The target was proteasome assembly chaperone 3 from the alga Coccomyxa, or possibly one domain of it.

Its sequence was: MVQSFPVRTQQWEADVGGTRTDFLSTLYTDRLMVVATQLGALGTIQSAKAEAVLEGQHTFAVDTLLGRRDDSALTVCARHMAEKLLDAGCTRPLLLSVGLRDHSLEAMRSIIGEVLDHPLW

The starting design, a minibinder of 90 residues, was: MKVRAALNDNGEVVLADDEEARKEAKRVAKKIRKELKKQGKPDLKKISEMVEIEWPDGTKTYLIRLEFKDGSKHLAVYEEDKGLQVHKLN

The two are predicted to dock like this:
């Protein structure tokens, strides 16, 4: 079915910080949603969207929709993932759910790399 | 984690040809419509997309894209033991 607008998903697993992590990427009509979890449940859900965009420079608004609002590592992760996705040609805003036992920056970088290695856009 | 029952604007299930998943998605959609009215949300225009996640312990989470008749768009998260959470998207 060419020209239709199906919901595309991709599911995989990877080690993040030595822990088996489940990934789900879903290409909604108006959003890319990414789930990365070690908890057997959803984690914090964030929305990341590019703001006043000029060539060569983007800022991103990150809102926490559900979960912890005081974790700067999660905010940085969402912003960086959205930035990398836009650089890779994904123009849809990001919905990101991260459920990790440890929110180290190294784990966050691993998650971003995994998503970029599994494009749906 | 098992993922199934993704409905699009046409109501087609894109991830699953499983009749039980389609029936469950319809049941959940009815519960969501009822709960949205109880929460005082605007009239629903459509459920744009729905994805079901089944966790290893057998519990399920539904991730739902909603559009209301006033044009606003939302992410809904439905879990049987926690209910419906609805978040406006900008």
């Amino acid at each position: 079915m060419v020209q239709s607008f199906p919901v595309r998903t991709q599911q995989w697993e990877a080690d993040v910080g030595g822990t088996r992590t489940d990934f789900l990427s879903t290409l909604y009509t108006d959003r890319l949603m990414v789930v990365a979890t070690q908890l057997g449940a959803l984690g914090t859900i964030q929305s990341a969207k590019a703001e006043a965009v000029l060539e060569g420079q983007h800022t991103f608004a990150v809102d926490t929709l559900l979960g912890r609002r005081d974790d700067s590592a999660l905010t940085v992760c969402a912003r960086h993932m959205a930035e990398k996705l836009l650089d890779a040609g994904c123009t849809r805003p990001l919905l990101l759910s991260v459920g990790l036992r440890d929110h180290s920056l190294e784990a966050m970088r691993s998650i971003i790399g995994e998503v970029l290695d599994h494009p749906l856009w | 984690m098992k993922v199934r029952a993704a409905l699009n604007d046409n109501g087609e299930v894109v991830l699953a040809d499983d009749e039980e998943a389609r029936k469950e998605a319809k049941r959940v959609a009815k519960k969501i419509r009822k709960e949205l009215k109880k929460q005082g949300k605007p009239d629903l225009k459509k459920i744009s997309e729905m994805v079901e996640i089944e966790w290893p312990d057998g519990t399920k989470t539904y991730l739902i894209r909603l559009e209301f008749k006033d044009g606003s768009k939302h992410l809904a998260v439905y879990e049987e033991d926690k209910g419906l959470q609805v978040h406006k998207l900008n």

The site was a face of the target's strands and the loops beside them. The strands presented side chains such as L24, M33, L65 and L95, while the loops supplied F5 to V7, Y28 to R31 and G40 to L42. The structures were all predictions, and each effect on binding was judged from a model's assessment of the interface, with nothing measured. Mutations were always in the binder, and each trial was built on, and compared with, the best design so far.

The first trial, V3→M, made predicted binding much weaker. The binder's valine had rested against the target's Q11 and L24, and methionine kept only L24. A short, branched side chain probably suited this strand position better than a long, flexible one.

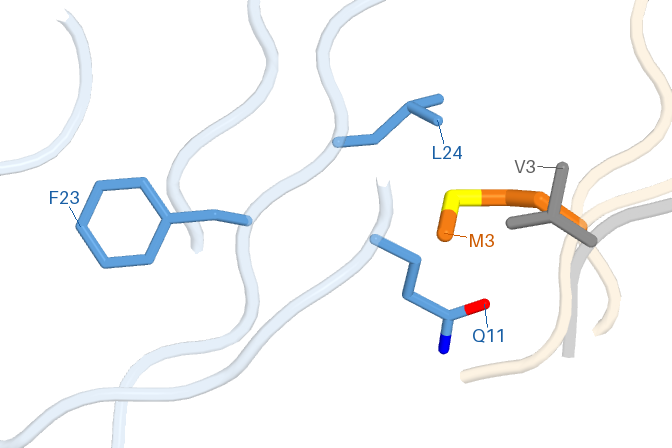
V3→M near the target's Q11, F23 and L24, with the old side chain gray, the new one orange and target residues blue. Each close-up shows one of several predicted models, with close polar atoms joined by dashes; the text goes by what most predictions agree on, which may be fewer bonds.

With W55→D/V77→I, predicted binding fell sharply, and the model could not place the binder reliably. The binder's W55 had covered the target's T37, G40, A41 and L42, whereas V77 had only grazed L42 and I45. Trading a broad ring for a small charged group was the likelier cause, though the two mutations were not separated.

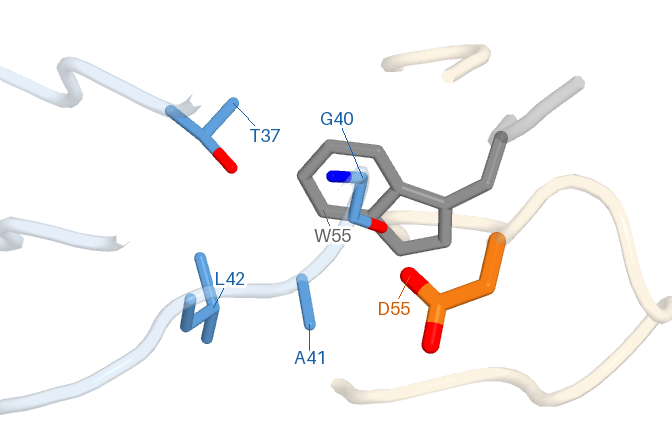
W55→D beside the target's T37, G40, A41 and L42.

L15→V/V51→A also gave far weaker predicted binding and no dependable pose. The binder's L15 had only brushed the target's T9, but V51 had leaned on the target's Y28. Both side chains shrank, and alanine may have left that tyrosine poorly supported.

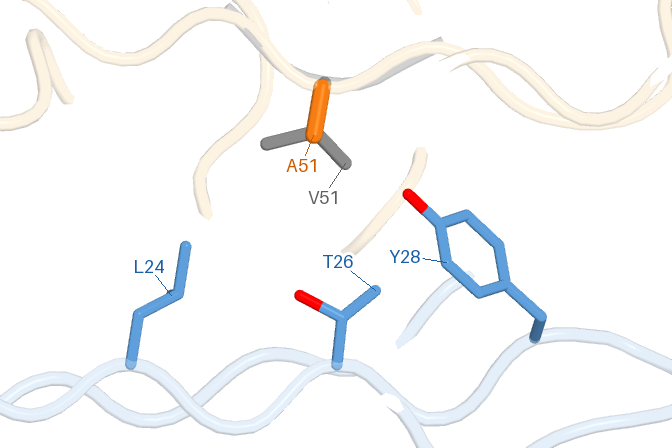
V51→A, laid onto the earlier design's pose, with the target's L24, T26 and Y28.

After K2→L, predicted binding was much weaker. Lysine and leucine alike made only glancing contact with the target's Q11, so the contacts did not explain the loss.

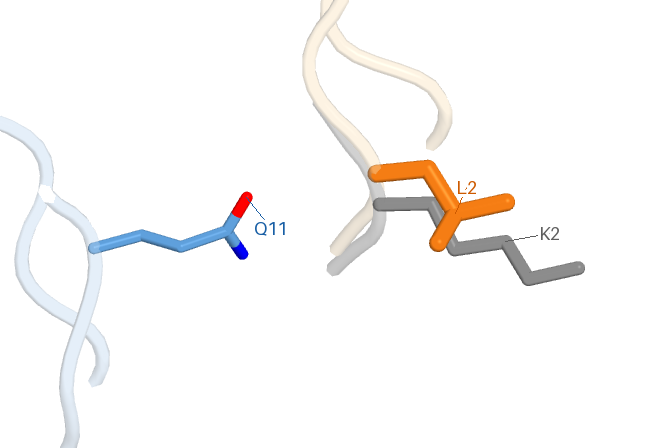
K2→L beside the target's Q11.

M1→K/R65→D weakened predicted binding greatly and left the pose uncertain. The binder's M1 had lain against the target's Q11, D22 and L24, with a backbone hydrogen bond to Q11. Its R65 had touched the target's Y28 and formed a salt bridge with D30. Lysine put a charge where a nonpolar side chain had been, and aspartate could have repelled D30, so either might have done harm.

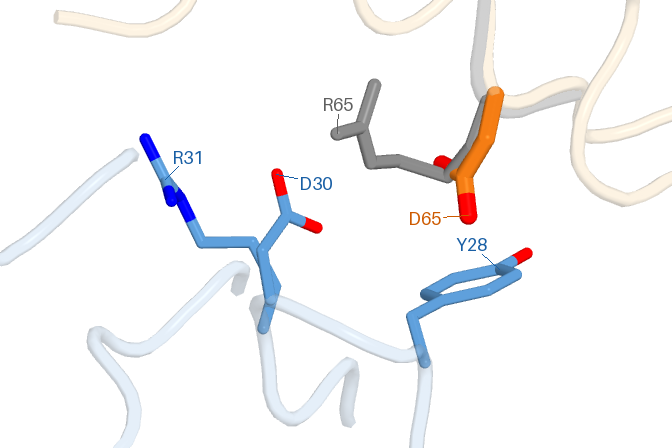
R65→D, laid onto the earlier design's pose, with the target's Y28, D30 and R31.

R65→P made predicted binding stronger, and this became the best design so far. Proline gave up the salt bridge to the target's D30 but stayed against Y28. Elsewhere, the binder's A5 met the target's V7 and the binder's E49 settled against T29, while its N90 lost a backbone hydrogen bond to R31. The salt bridge was evidently dispensable, and a compact, rigid ring may have seated this region better.

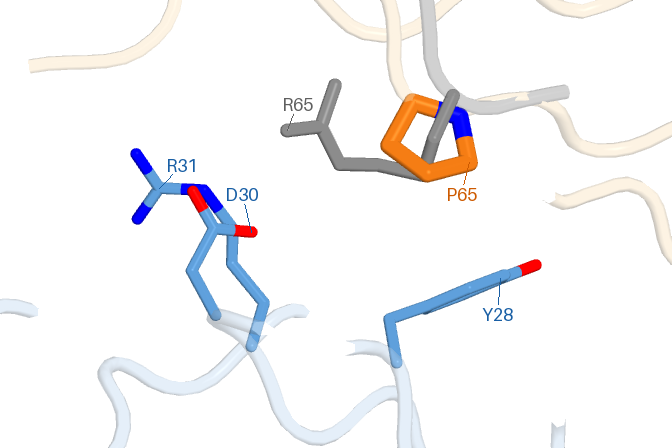
R65→P with the target's Y28, D30 and R31.

Predicted binding was essentially unchanged by L7→E/V77→L, so the pair was not kept. Glutamate lay against the target's P6, where leucine had skimmed V7. The new leucine at binder position 77 only grazed the target's L42 and L66, and the binder's T61 lost contact with L42. Small gains and losses may have cancelled.

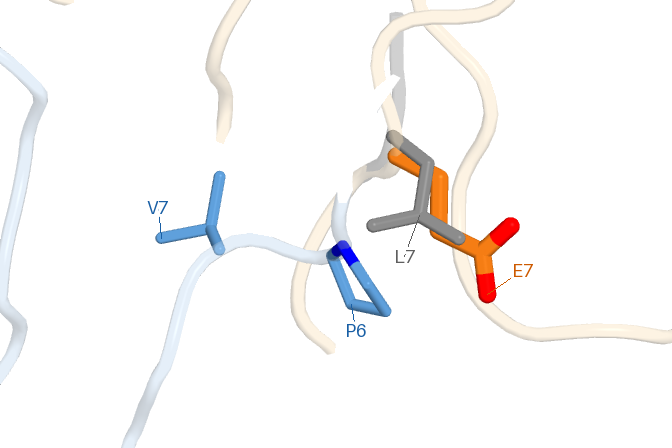
L7→E near the target's P6 and V7.

V51→F/I53→V brought much weaker predicted binding, with no trustworthy pose. In the best design so far, V51 sat against the target's T26 and Y28, and I53 against L24. Phenylalanine may have crowded one spot, or valine may have underfilled the other.

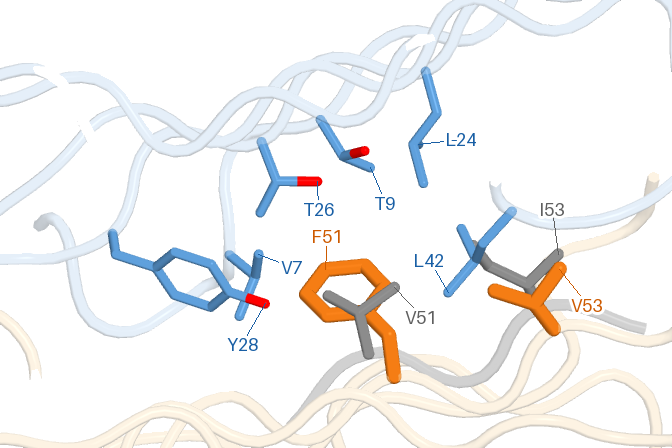
V51→F/I53→V among the target's V7, T9, L24, T26, Y28 and L42.

For P65→L/V77→S, predicted binding dropped steeply. The new leucine kept the target's Y28 and reached R31, while serine only skimmed L66. The binder's V14 gained the target's P6, but its V51 lost T26. Losing proline's rigidity, or putting a polar group in place of valine, might have outweighed the added contacts.

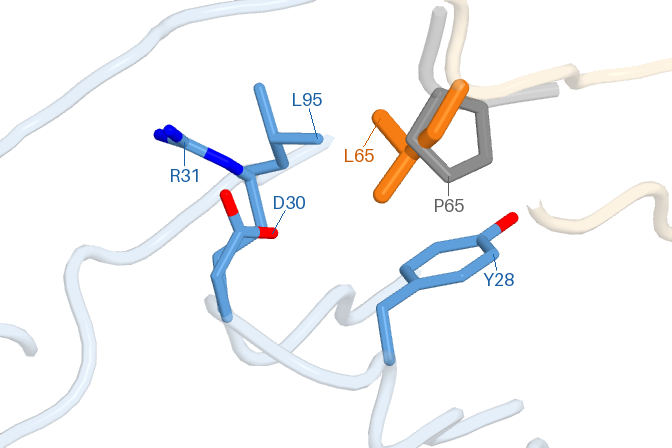
P65→L with the target's Y28, D30, R31 and L95.

W55→N/H87→D left predicted binding far weaker. Asparagine only brushed the target's G40 and A41, a remnant of the patch tryptophan had covered. Aspartate still touched the target's L65 but lost histidine's hydrogen bond to that residue's backbone and its contact with L66. The binder shifted, and the new contacts it made apparently did not compensate for disturbing both anchors.

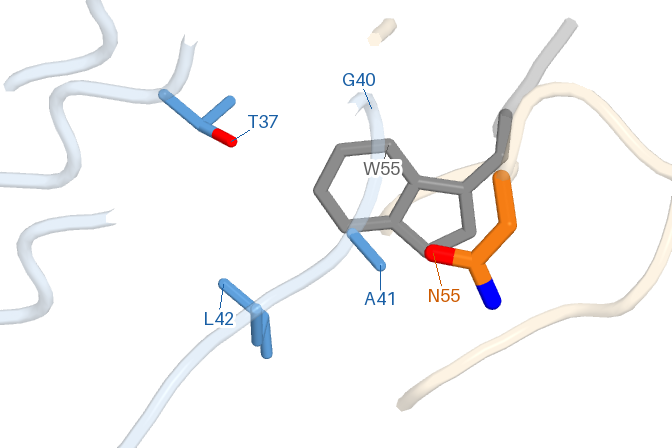
W55→N beside the target's T37, G40, A41 and L42.

With L63→I/P65→F, predicted binding was weaker. Isoleucine kept the contacts with the target's M33 and L42 but lost the backbone hydrogen bond to Y28. Phenylalanine spread across the target's Y28, R31 and L95, while other contacts slipped, including the binder's V51 with T26. Extra bulk or altered branching may have disturbed the fit around Y28.

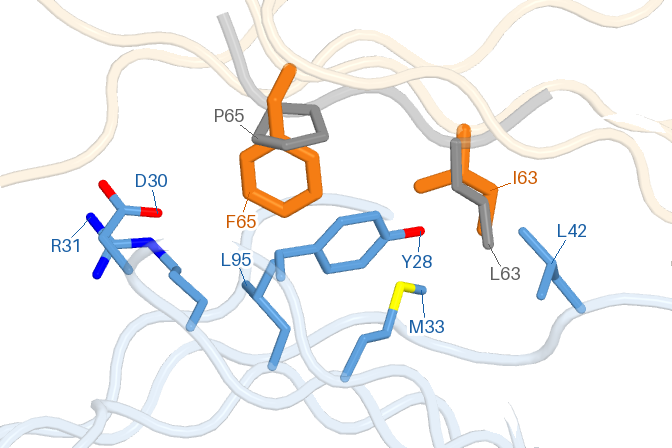
L63→I/P65→F with the target's Y28, D30, R31, M33, L42 and L95.

A large loss of predicted binding followed E49→S/L75→M. The binder's glutamate had pressed against the target's V7, Y28 and T29, hydrogen bonding to both the backbone and side chain of T29. Serine made neither bond, presumably being too short. Methionine kept the target's L95 and added Y28, which left the lost hydrogen bonds as the more plausible explanation.

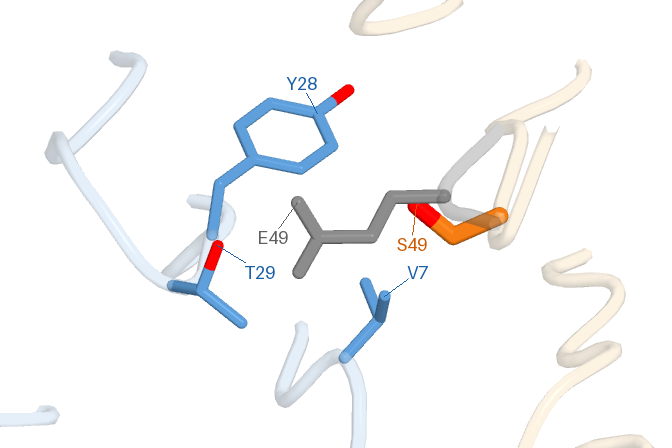
E49→S near the target's V7, Y28 and T29.

L7→Q/L15→E strengthened predicted binding, and both mutations were carried forward with P65. The binder's L7 had just grazed the target's V7, and its L15 had no consistent contact. Both replacements lay against the target's F5, although the binder's A5 lost V7. Their methylene groups could plausibly rest on the ring while their polar tips stayed in water, but neither mutation was tested alone.

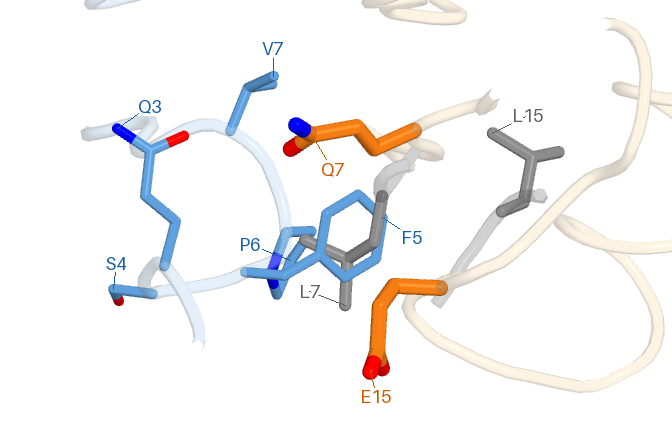
L7→Q/L15→E beside the target's Q3, S4, F5, P6 and V7.

K73→R/N90→Q left predicted binding about where it was and was not adopted. Arginine preserved lysine's salt bridge with the target's D30 and added some packing there. Glutamine, like asparagine in this comparison, only skimmed the target's R31 and K49. Both swaps conserved the chemistry, which fitted the outcome.

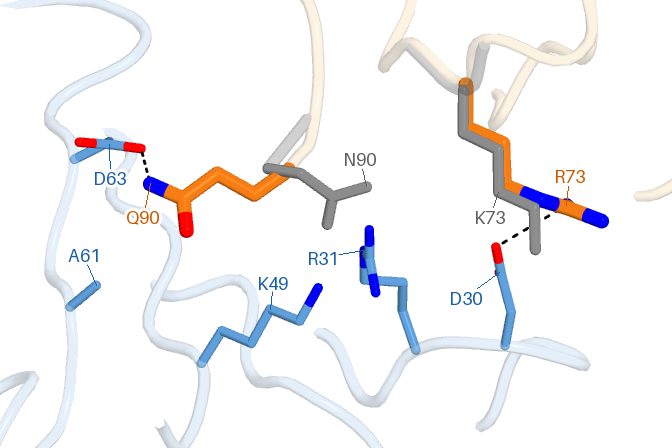
K73→R/N90→Q with the target's D30, R31, K49, A61 and D63.

Predicted binding grew stronger with N8→L/I64→V, giving a new best design so far. Neither new side chain touched the target consistently, and the old I64 had only brushed Y28. The binder's N90 gained a hydrogen bond to the target's S47, while its V51 lost T26. Any benefit was probably indirect, perhaps through the binder's own packing.

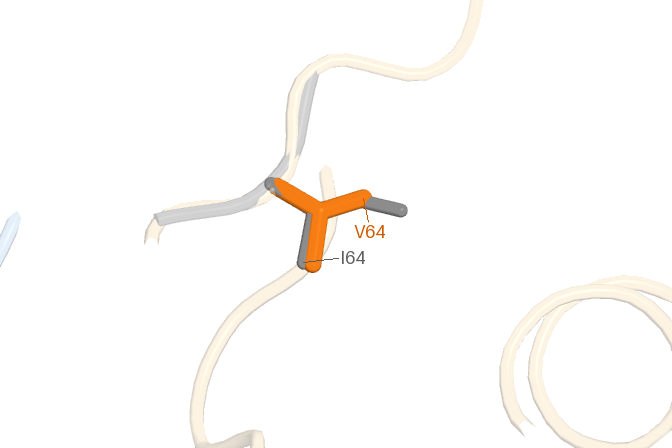
I64→V, with no target residue close enough to be drawn.

M1→V/Q7→W made predicted binding weaker. Valine kept only the target's D22, giving up L24 and Q11, including the backbone hydrogen bond. Tryptophan lay more fully on the target's F5, P6 and V7 than glutamine had. However, the binder's E49 came close to the like-charged D30 of the target, and its N90 lost the bond to S47. The larger ring seemed unable to offset these losses.

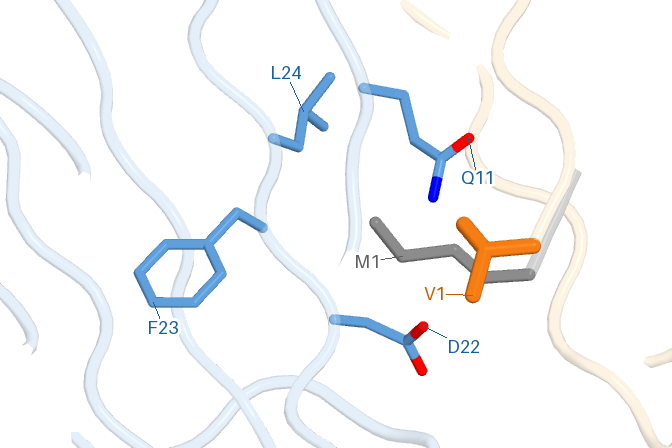
M1→V with the target's Q11, D22, F23 and L24.

Under M1→Y/V77→W, predicted binding was far weaker. Tyrosine kept the target's D22 and L24 and hydrogen bonded to the backbone of F23, but lost Q11. Tryptophan reached the target's L66, while the binder's T61 lost L42 and its N90 lost S47. Either large ring could have strained the fit.

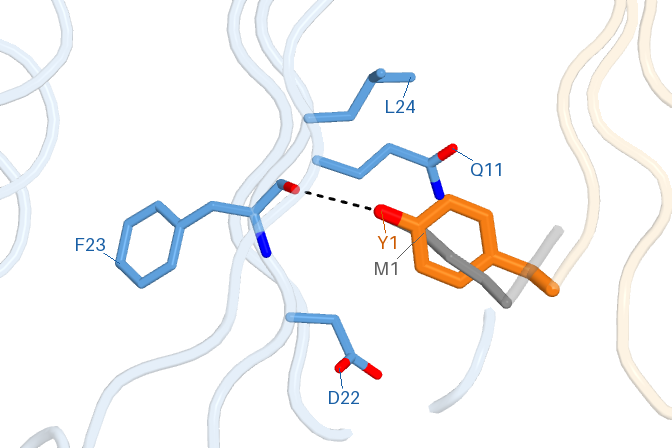
M1→Y with the target's Q11, D22, F23 and L24.

The best design overall carried L7→Q/N8→L/L15→E/I64→V/R65→P. Its predicted binding was much stronger than that of the starting design, and its interface was modelled with confidence.

Its sequence was: MKVRAAQLDNGEVVEADDEEARKEAKRVAKKIRKELKKQGKPDLKKISEMVEIEWPDGTKTYLVPLEFKDGSKHLAVYEEDKGLQVHKLN

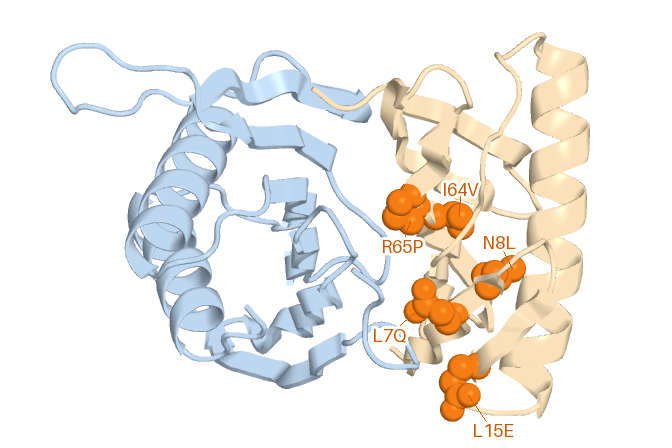
The whole final complex, with the target pale blue, the binder pale orange and side chains that differ from the start as orange spheres.

For this target, the predictions favored a closely fitted nonpolar surface on the binder: M1, V3 and I53 over the target's L24, V51 and a compact P65 against Y28, L63 on M33, L75 on L95, and the broad W55 across T37 and G40 to L42. Polar groups completed it, with the binder's E49 bonding to the target's T29, H87 to the backbone of L65, a positive charge at position 73 facing D30, and N90 reaching R31, S47, K49 and D63. Glutamine and glutamate at binder positions 7 and 15 suited the edge near the target's F5.

The predictions went against lengthening the binder's V3 or putting leucine at position 2. They also disfavored designs that replaced M1 or P65, resized V51, or put small polar residues at 49, 55 or 87, although those mutations all came in pairs and could not be blamed individually. Added bulk often made new contacts without making predicted binding stronger.